# Designing a nanobody against the toxin RelE

A lone glutamate stands among hydrophobic side chains and lysines on one face of the addiction module toxin RelE from an unclassified Pedobacter. That face is the target for a nanobody. All structures and binding effects here come from computation, and none has been measured.

Target, possibly one domain of the protein: MFVLKPTNQFNKDVRLMKKHSTKNADFIKDFLFKLEIDGAVGIEKKYRPHKLIGNYNNNWEAHIKPDLLIIWFEVTEEREKILLRVGTHSDLF

Starting nanobody: QVQLVESGGGLVQAGGSLRLSCAASRRVRDALIRAWFRQAPGKEREFVAKINVLFDDTTYGDSVKGRFTISRDNAEYLVYLQMDSLKPEDTAVYYCAATLLLRPYSRAEGFSYWGQGTQVTVSS

Predicted complex (target, then binder):
């Protein structure tokens, strides 16, 4: 199991997505549950998990839905993940 | 230093109401699961309620369902327990607790951070 630690910005992002659609909140919650158990490597390929380059270097991204993205940081050599952002592509990039 | 601080305990007549508050220090604010437990004299610590403060999912112990409501105020990093229709059997020390796990069981062993407790006494 992994410990997930949301940032203040991640919490704001979730509240925005929940305000737009309660289905988005459910999709995010289901993904976080899987991430807690399986980790980045164990996440199903349909979510297309991958490392980011550039401004988000050493961060991971996954597609909860085609235009609902989540970004987190892997704490090296720890079972800990820092939740950074969640939202549409235009919101995050 | 102290990570969780309860307040709002006191003496109340049966049938009355009381609202408890739990303040979290900066280190505990990352914990998404907040809970209330209680311990009556001579008894084991009993689960009362828990909330996921991000998604507002709540769970209640059978003995308090329909009478107690857990809620939150993210701006102040506060979690509340509204206790209505209080009974003498609700008399206990009430503890605020928190965990970094997203799916703790409703048992004390699943929680890593604890307050010092606040006394609630319900008189007949």
């Amino acid at each position: 199991m992994f410990v997930l630690k949301p940032t203040n910005q991640f919490n704001k992002d979730v509240r925005l997505m929940k305000k737009h659609s309660t289905k988005n909140a459910d999709f995010i919650k289901d993904f976080l549950f899987k991430l807690e158990i399986d980790g980045a490597v164990g996440i199903e390929k349909k979510y297309r998990p991958h490392k980011l380059i550039g401004n988000y270097n050493n961060n991971w991204e996954a597609h909860i839905k085609p235009d609902l993205l989540i970004i987190w940081f892997e704490v090296t050599e720890e079972r800990e993940k820092i939740l950074l952002r969640v939202g549409t592509h235009s919101d995050l990039f | 230093q102290v990570q969780l601080v309860e307040s709002g305990g006191g003496l109340v007549q049966a049938g009355g109401s009381l609202r408890l508050s739990c303040a979290a220090s900066r280190r505990v604010r990352d914990a998404l699961i907040r809970a209330w437990f209680r311990q009556a004299p001579g008894k084991e610590r009993e689960f009362v309620a828990k909330i996921n403060v991000l998604f507002d999912d709540t769970t209640y112990g059978d003995s308090v369902k329909g009478r107690f409501t857990i809620s939150r105020d993210n701006a102040e990093y506060l979690v509340y327990l509204q206790m209505d229709s209080l009974k003498p059997e609700d008399t206990a020390v009430y503890y605020c607790a928190a965990t970094l796990l997203l799916r703790p069981y409703s048992r004390a062993e699943g929680f890593s951070y604890w307050g010092q407790g606040t006394q609630v006494t319900v008189s007949s």

Numbering is sequential along each chain, not by an antibody scheme. Substitutions are always in the nanobody, and each variant is built on and compared with the best design so far, called the reference.

## Variant 1

Problem: Phe55 in CDR2 lies against the target's Val14, Ala25, Lys29 and Leu32, and its backbone hydrogen-bonds to Lys18. How would Phe55Gln change the interaction?

Solution: It is predicted to weaken it greatly. No reliable binding arrangement emerges. A polar amide probably cannot replace the ring on this largely hydrophobic patch.

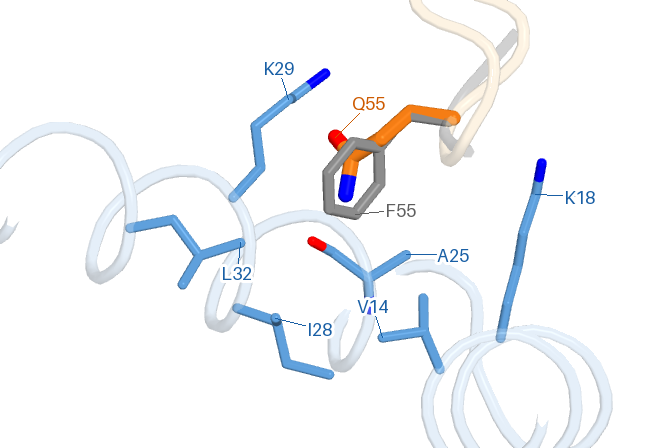
Phe55Gln near the target's Val14, Lys29 and Leu32, with the old side chain gray, the new one orange and target residues blue. The close-ups each come from a single predicted structure, whose polar contacts are dashed; only those that persist from model to model count as bonds in the text.

## Variant 2

Problem: Asp57 in CDR2 forms a salt bridge with the target's Lys29. How does Asp57Met bind compared with the reference?

Solution: Far more weakly, by prediction. Its placement becomes uncertain, plausibly because methionine offers the lysine no opposite charge.

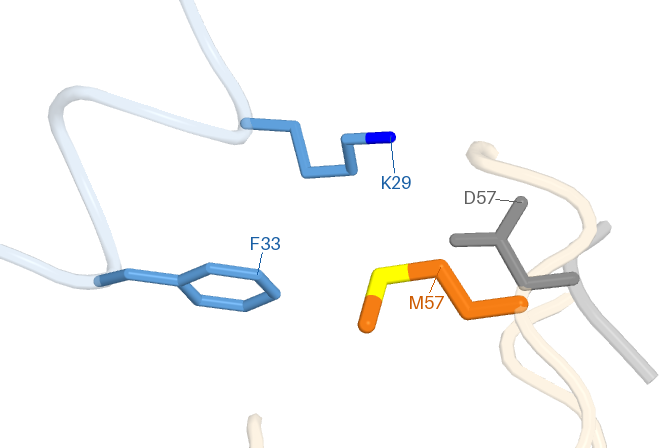
Asp57Met with the target's Lys29 and Phe33.

## Variant 3

Problem: Leu54 touches the target's Asn11 and Val14, while Phe55 covers the hydrophobic patch. Does Leu54Pro/Phe55Arg give the target a stronger partner?

Solution: No, a much weaker one is predicted. No dependable complex is modelled. Proline may distort CDR2 and arginine may repel nearby lysines, but their effects cannot be separated.

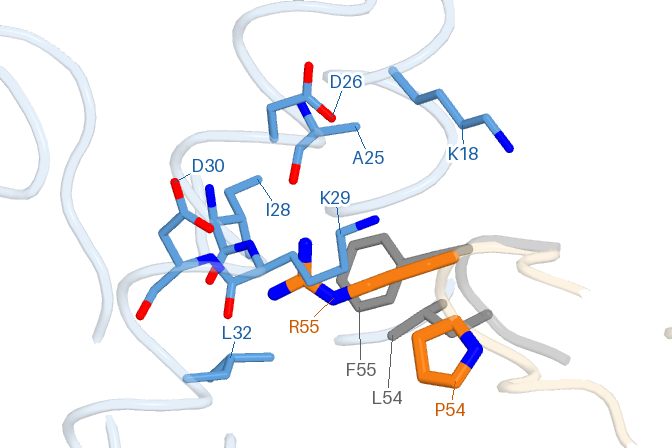
Leu54Pro/Phe55Arg near the target's Lys18, Lys29 and Leu32.

## Variant 4

Problem: Ala108 in CDR3 makes no lasting contact with the target. How would Ala108Val change the interaction?

Solution: It likely would not change predicted binding. Valine also stays clear of the target, so its extra bulk presumably adds nothing. The reference stands.

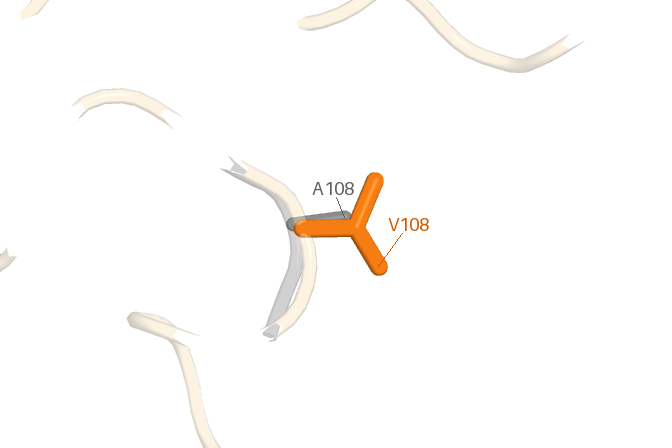
Ala108Val, with no target residue close enough to show.

## Variant 5

Problem: Asp57 pairs with the target's Lys29. How does Asp57Asn bind compared with the reference?

Solution: It is expected to bind far more weakly. The nanobody finds no convincing position. Asparagine keeps nearly the same shape but is neutral, suggesting that the charge matters.

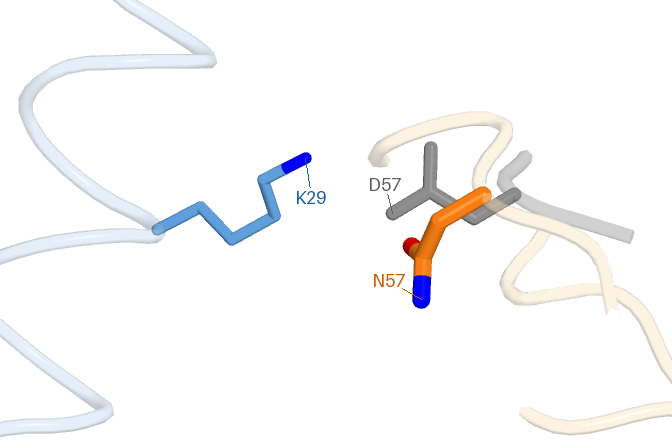
Asp57Asn with the target's Lys29.

## Variant 6

Problem: Leu101 in CDR3 only grazes the target's Glu36. Does Leu101Arg make a stronger partner?

Solution: Yes, a stronger one is predicted, and it becomes the reference. Arg101 rests against the target's Met1 and forms a salt bridge with Glu36, while the nanobody's Asp30 gains one with the target's Lys5. Arginine's reach and positive charge probably suit this acidic spot.

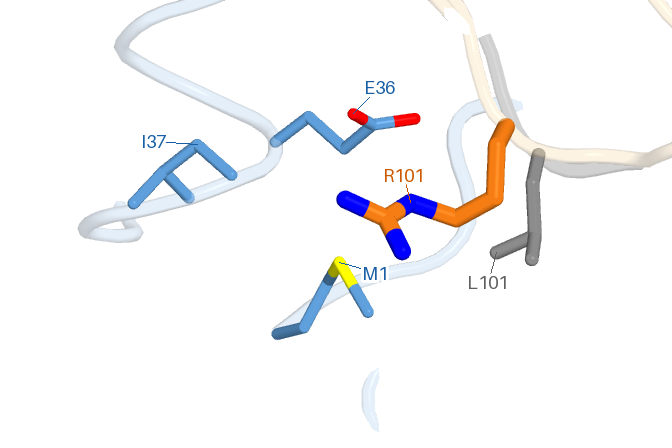
Leu101Arg with the target's Met1, Glu36 and Ile37.

## Variant 7

Problem: Asp56 in CDR2 now just brushes the target's Lys18. How would Asp56Tyr change the interaction?

Solution: It would weaken predicted binding. Tyrosine makes equally little contact, and the bridge from the nanobody's Asp30 to the target's Lys5 disappears. A negative charge near Lys18 may help even without close pairing.

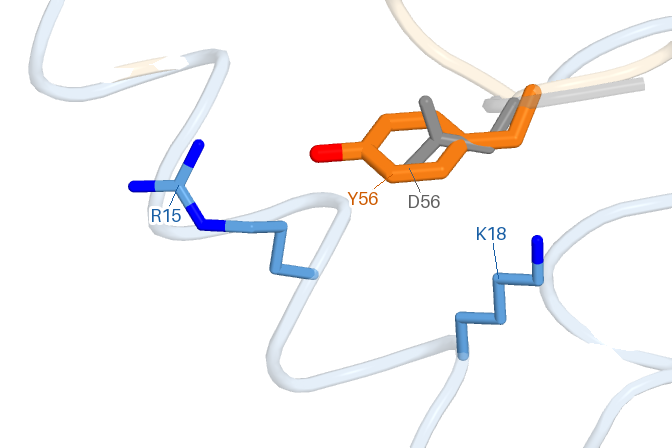
Asp56Tyr with the target's Arg15 and Lys18.

## Variant 8

Problem: Phe55 now nestles among the target's Val14, Ile28, Lys29 and Leu32, and Asp57 pairs with Lys29. How does Phe55His/Asp57Gly bind compared with the reference?

Solution: Far more weakly, in the prediction. Its position is unresolved. Histidine's more polar ring and the missing charge could each be responsible.

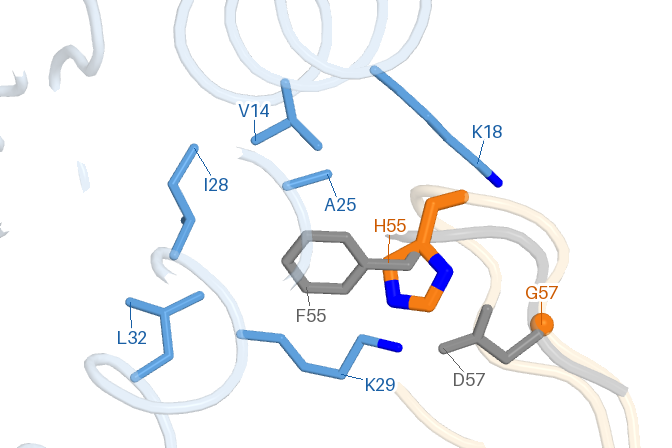
Phe55His/Asp57Gly near the target's Val14, Ile28, Lys29 and Leu32.

## Variant 9

Problem: Asp57 still bridges to the target's Lys29. Does Asp57Val make a stronger partner?

Solution: No, a far weaker one is expected. No trustworthy complex results. Valine is compact but, like methionine, cannot pair with lysine, which likely explains the loss.

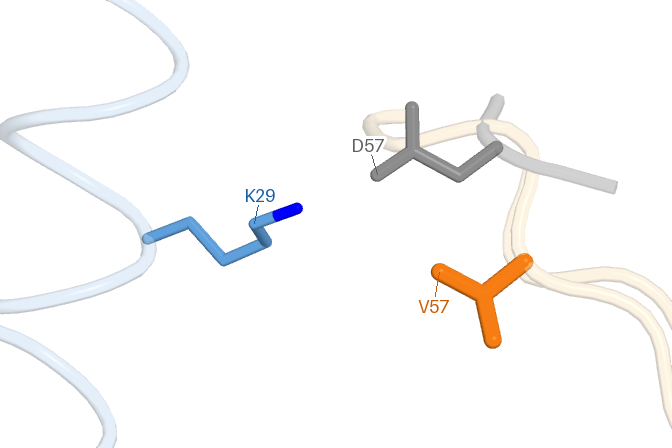
Asp57Val with the target's Lys29.

## Variant 10

Problem: Phe55 fills the space between the target's Val14, Ile28, Lys29 and Leu32. How would Phe55Ala change the interaction?

Solution: It would sharply weaken computed binding. The nanobody has no clear placement. Alanine is nonpolar but presumably too small to cover the patch.

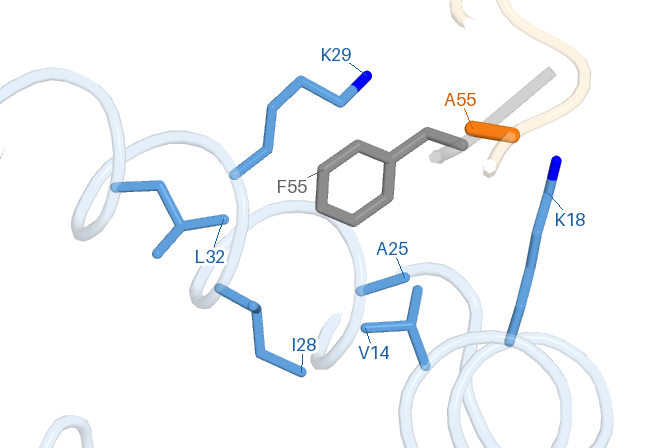
Phe55Ala near the target's Val14, Ile28, Lys29 and Leu32.

## Variant 11

Problem: Leu54 contacts the target's Pro6, Phe10, Asn11 and Val14, and Leu100 in CDR3 contacts the target's Val3. How does Leu54Ile/Leu100Lys bind compared with the reference?

Solution: It is predicted to bind more tightly, and both substitutions carry forward. Ile54 keeps Pro6 and Val14, while Lys100 skims Glu36. Contacts shrink, so they do not explain the gain. Attraction to Glu36 may contribute, but neither substitution can be credited alone.

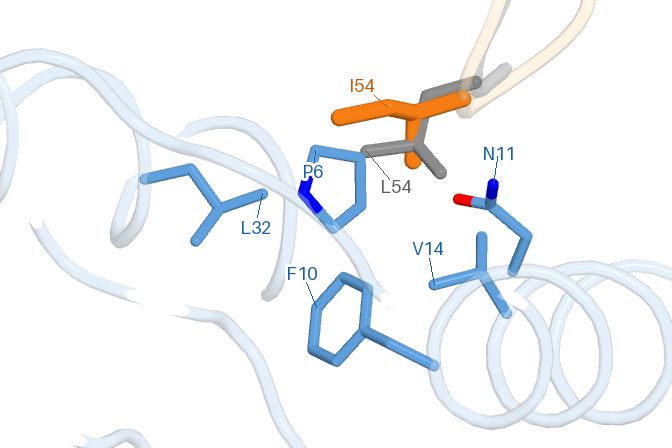
Leu54Ile with the target's Pro6, Phe10, Asn11 and Val14.

## Variant 12

Problem: Asp30 in CDR1 pairs with the target's Lys5, and Asp57 now reaches both Lys18 and Lys29. Does Asp30Thr/Asp57Gly make a stronger partner?

Solution: No, a much weaker one is computed. The binding arrangement becomes uncertain. Losing charge partners for these lysines is the likely cause, though each substitution's share is unknown.

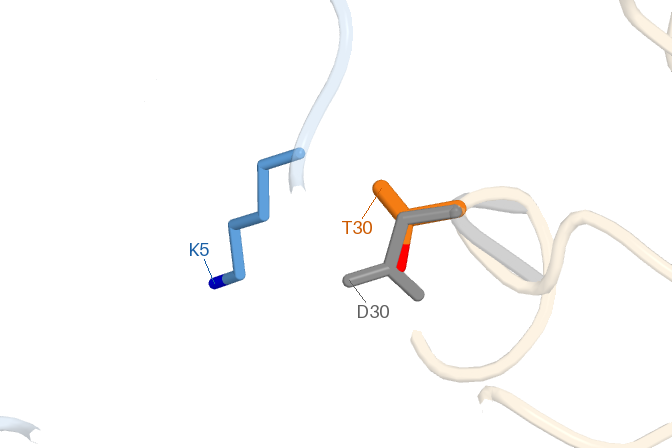
Asp30Thr with the target's Lys5.

## Variant 13

Problem: Pro104 in CDR3 has no persistent target contact. How would Pro104Val change the interaction?

Solution: It would strengthen predicted binding, making this the new reference. Valine has no persistent contact either, but neighboring Arg103 gains a backbone hydrogen bond to the target's Glu36. Removing proline's constraint may let the loop settle better.

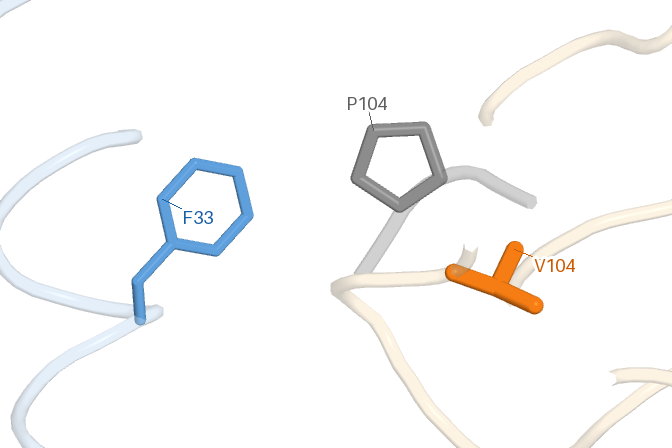
Pro104Val with the target's Phe33.

## Variant 14

Problem: Phe55 remains against the target's Val14, Ile28, Lys29 and Leu32. How does Phe55Tyr bind compared with the reference?

Solution: It is modelled to bind far more weakly. No credible complex appears. Tyrosine adds only a hydroxyl, so the patch seems to lack room or a polar partner for it.

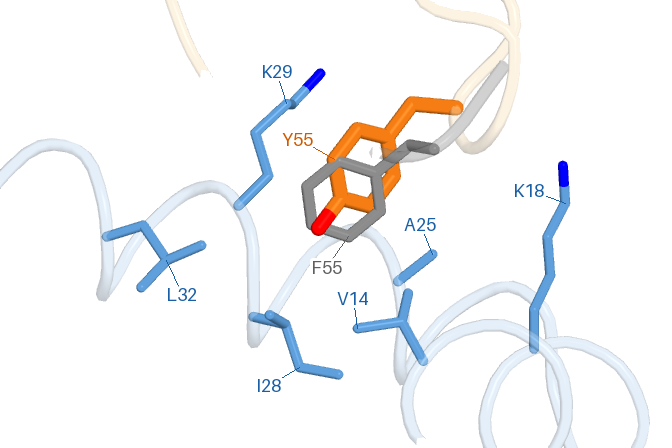
Phe55Tyr with the target's Val14, Ile28, Lys29 and Leu32.

## Variant 15

Problem: Lys100 lightly touches the target's Val3 and Glu36. Arg103 leans on the target's Phe33, and its backbone bonds to Glu36. Does Lys100Thr/Arg103Leu make a stronger partner?

Solution: No, a far weaker one is predicted. Thr100 grazes Glu36, and Leu103 keeps Phe33 but loses the hydrogen bond, while the nanobody's Phe55 adds contact with the target's Ala25. Removing both positive charges near Glu36 may be the cost.

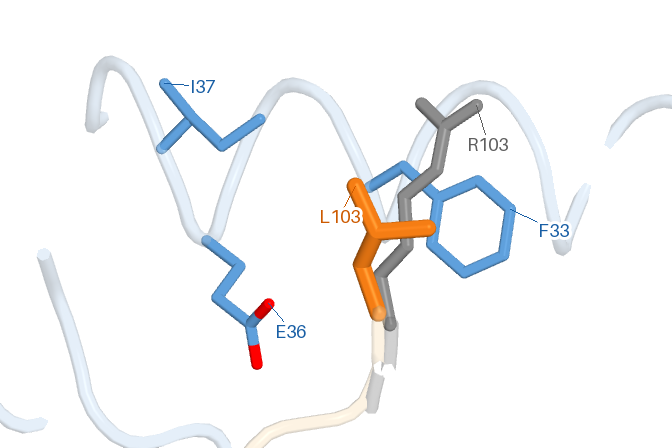
Arg103Leu with the target's Phe33, Glu36 and Ile37.

## Variant 16

Problem: Phe55 occupies the hydrophobic patch, and Arg101 rests on the target's Met1. How would Phe55Ser/Arg101His change the interaction?

Solution: It is expected to weaken it greatly. The nanobody cannot be placed reliably. Losing the phenyl ring could suffice, judging by earlier variants, so histidine's effect is unknown.

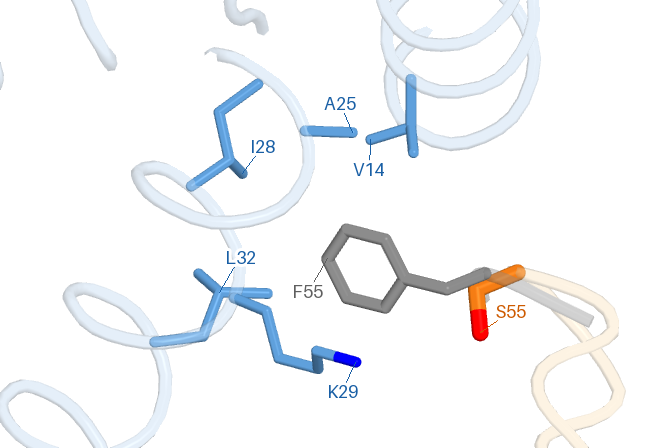
Phe55Ser near the target's Val14, Ile28, Lys29 and Leu32.

## Variant 17

Problem: Arg103 meets the target's Phe33 with its side chain and Glu36 with its backbone. How does Arg103Leu alone bind compared with the reference?

Solution: More weakly, by prediction. Leucine keeps both contacts. The nanobody's Phe55 gains the target's Ala25, but Asp57 loses its bridge to Lys18. Arginine's charge or its stacking on Phe33 may matter. The drop is smaller than in variant 15, suggesting that Lys100Thr also hurts there.

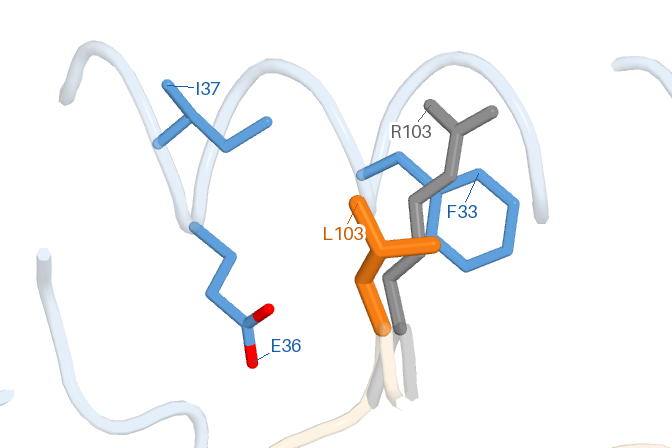
Arg103Leu with the target's Phe33, Glu36 and Ile37.

## Variant 18

Problem: Asp57 bridges the target's Lys18 and Lys29. Leu102 in CDR3 sits on the target's Leu32 and Phe33, its backbone bonded to Glu36. Does Asp57Ser/Leu102Met make a stronger partner?

Solution: No, a much weaker one is predicted. Ser57 only hydrogen-bonds to Lys29. Met102 trades Phe33 for Lys29, keeping its other contacts, and the nanobody's Arg103 loses its bond to Glu36. The lost salt bridges are the likeliest cause, though methionine is not tested alone.

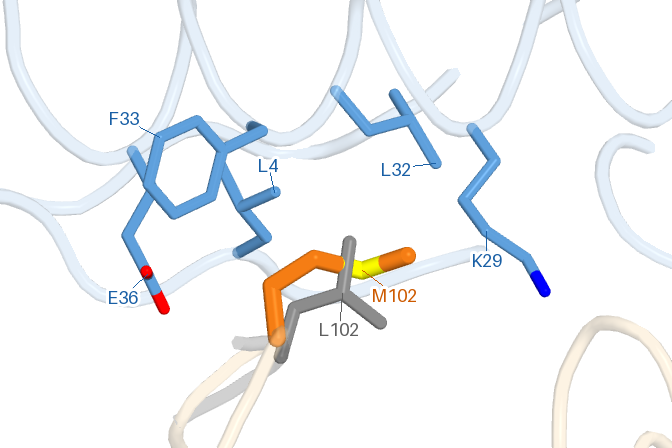
Leu102Met with the target's Lys29, Leu32, Phe33 and Glu36.

## Variant 19

Problem: Asp57 lies between the target's Lys18 and Lys29, pairing with both. How would Asp57Arg change the interaction?

Solution: It would greatly weaken predicted binding. No well-defined complex emerges. Reversing the charge probably turns attraction into repulsion.

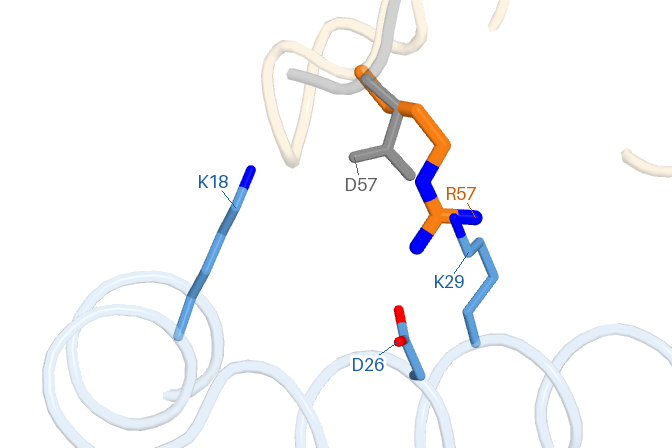
Asp57Arg near the target's Lys18, Asp26 and Lys29.

## What this target wants

The best design is variant 13, carrying Leu54Ile/Leu100Lys/Leu101Arg/Pro104Val. It is predicted to bind far better than the start, with a confidently modelled interface.

Final nanobody: QVQLVESGGGLVQAGGSLRLSCAASRRVRDALIRAWFRQAPGKEREFVAKINVIFDDTTYGDSVKGRFTISRDNAEYLVYLQMDSLKPEDTAVYYCAATKRLRVYSRAEGFSYWGQGTQVTVSS

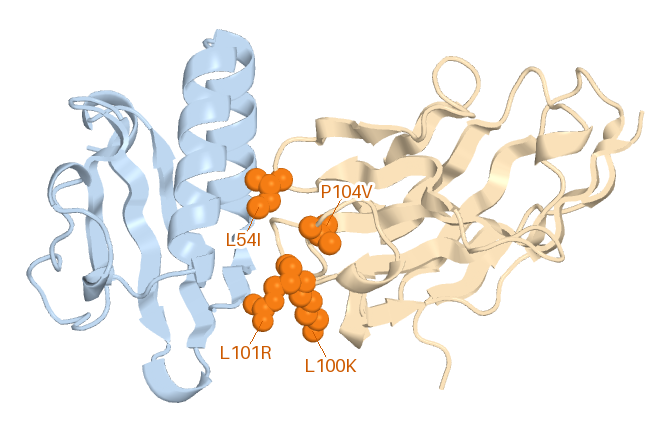
The final complex, with the target pale blue, the nanobody pale orange and side chains that differ from the start as orange spheres.

In CDR2, the predictions favor phenylalanine at 55, against the target's Val14, Ile28, Lys29 and Leu32, and aspartate at 57, paired with Lys18 and Lys29. Every variant altering either fares far worse. Aspartate also beats tyrosine at 56. The nanobody's Ile54 and Leu32 supply hydrophobic contact with the target's Pro6.

In CDR3, they favor arginine at 101 and 103, resting on the target's Met1 and Phe33, and valine over proline at 104. The nanobody's Leu102 covers the target's Leu32 and Phe33, while the backbone at 102 and 103 bonds to Glu36. Lysine at 100 fits the apparent preference for positive charge here, though it is never tested alone.

The predictions argue against shrinking the ring at 55 or making it polar, neutralizing or reversing the charge at 57, and stripping positive charge from CDR3 near the target's Glu36.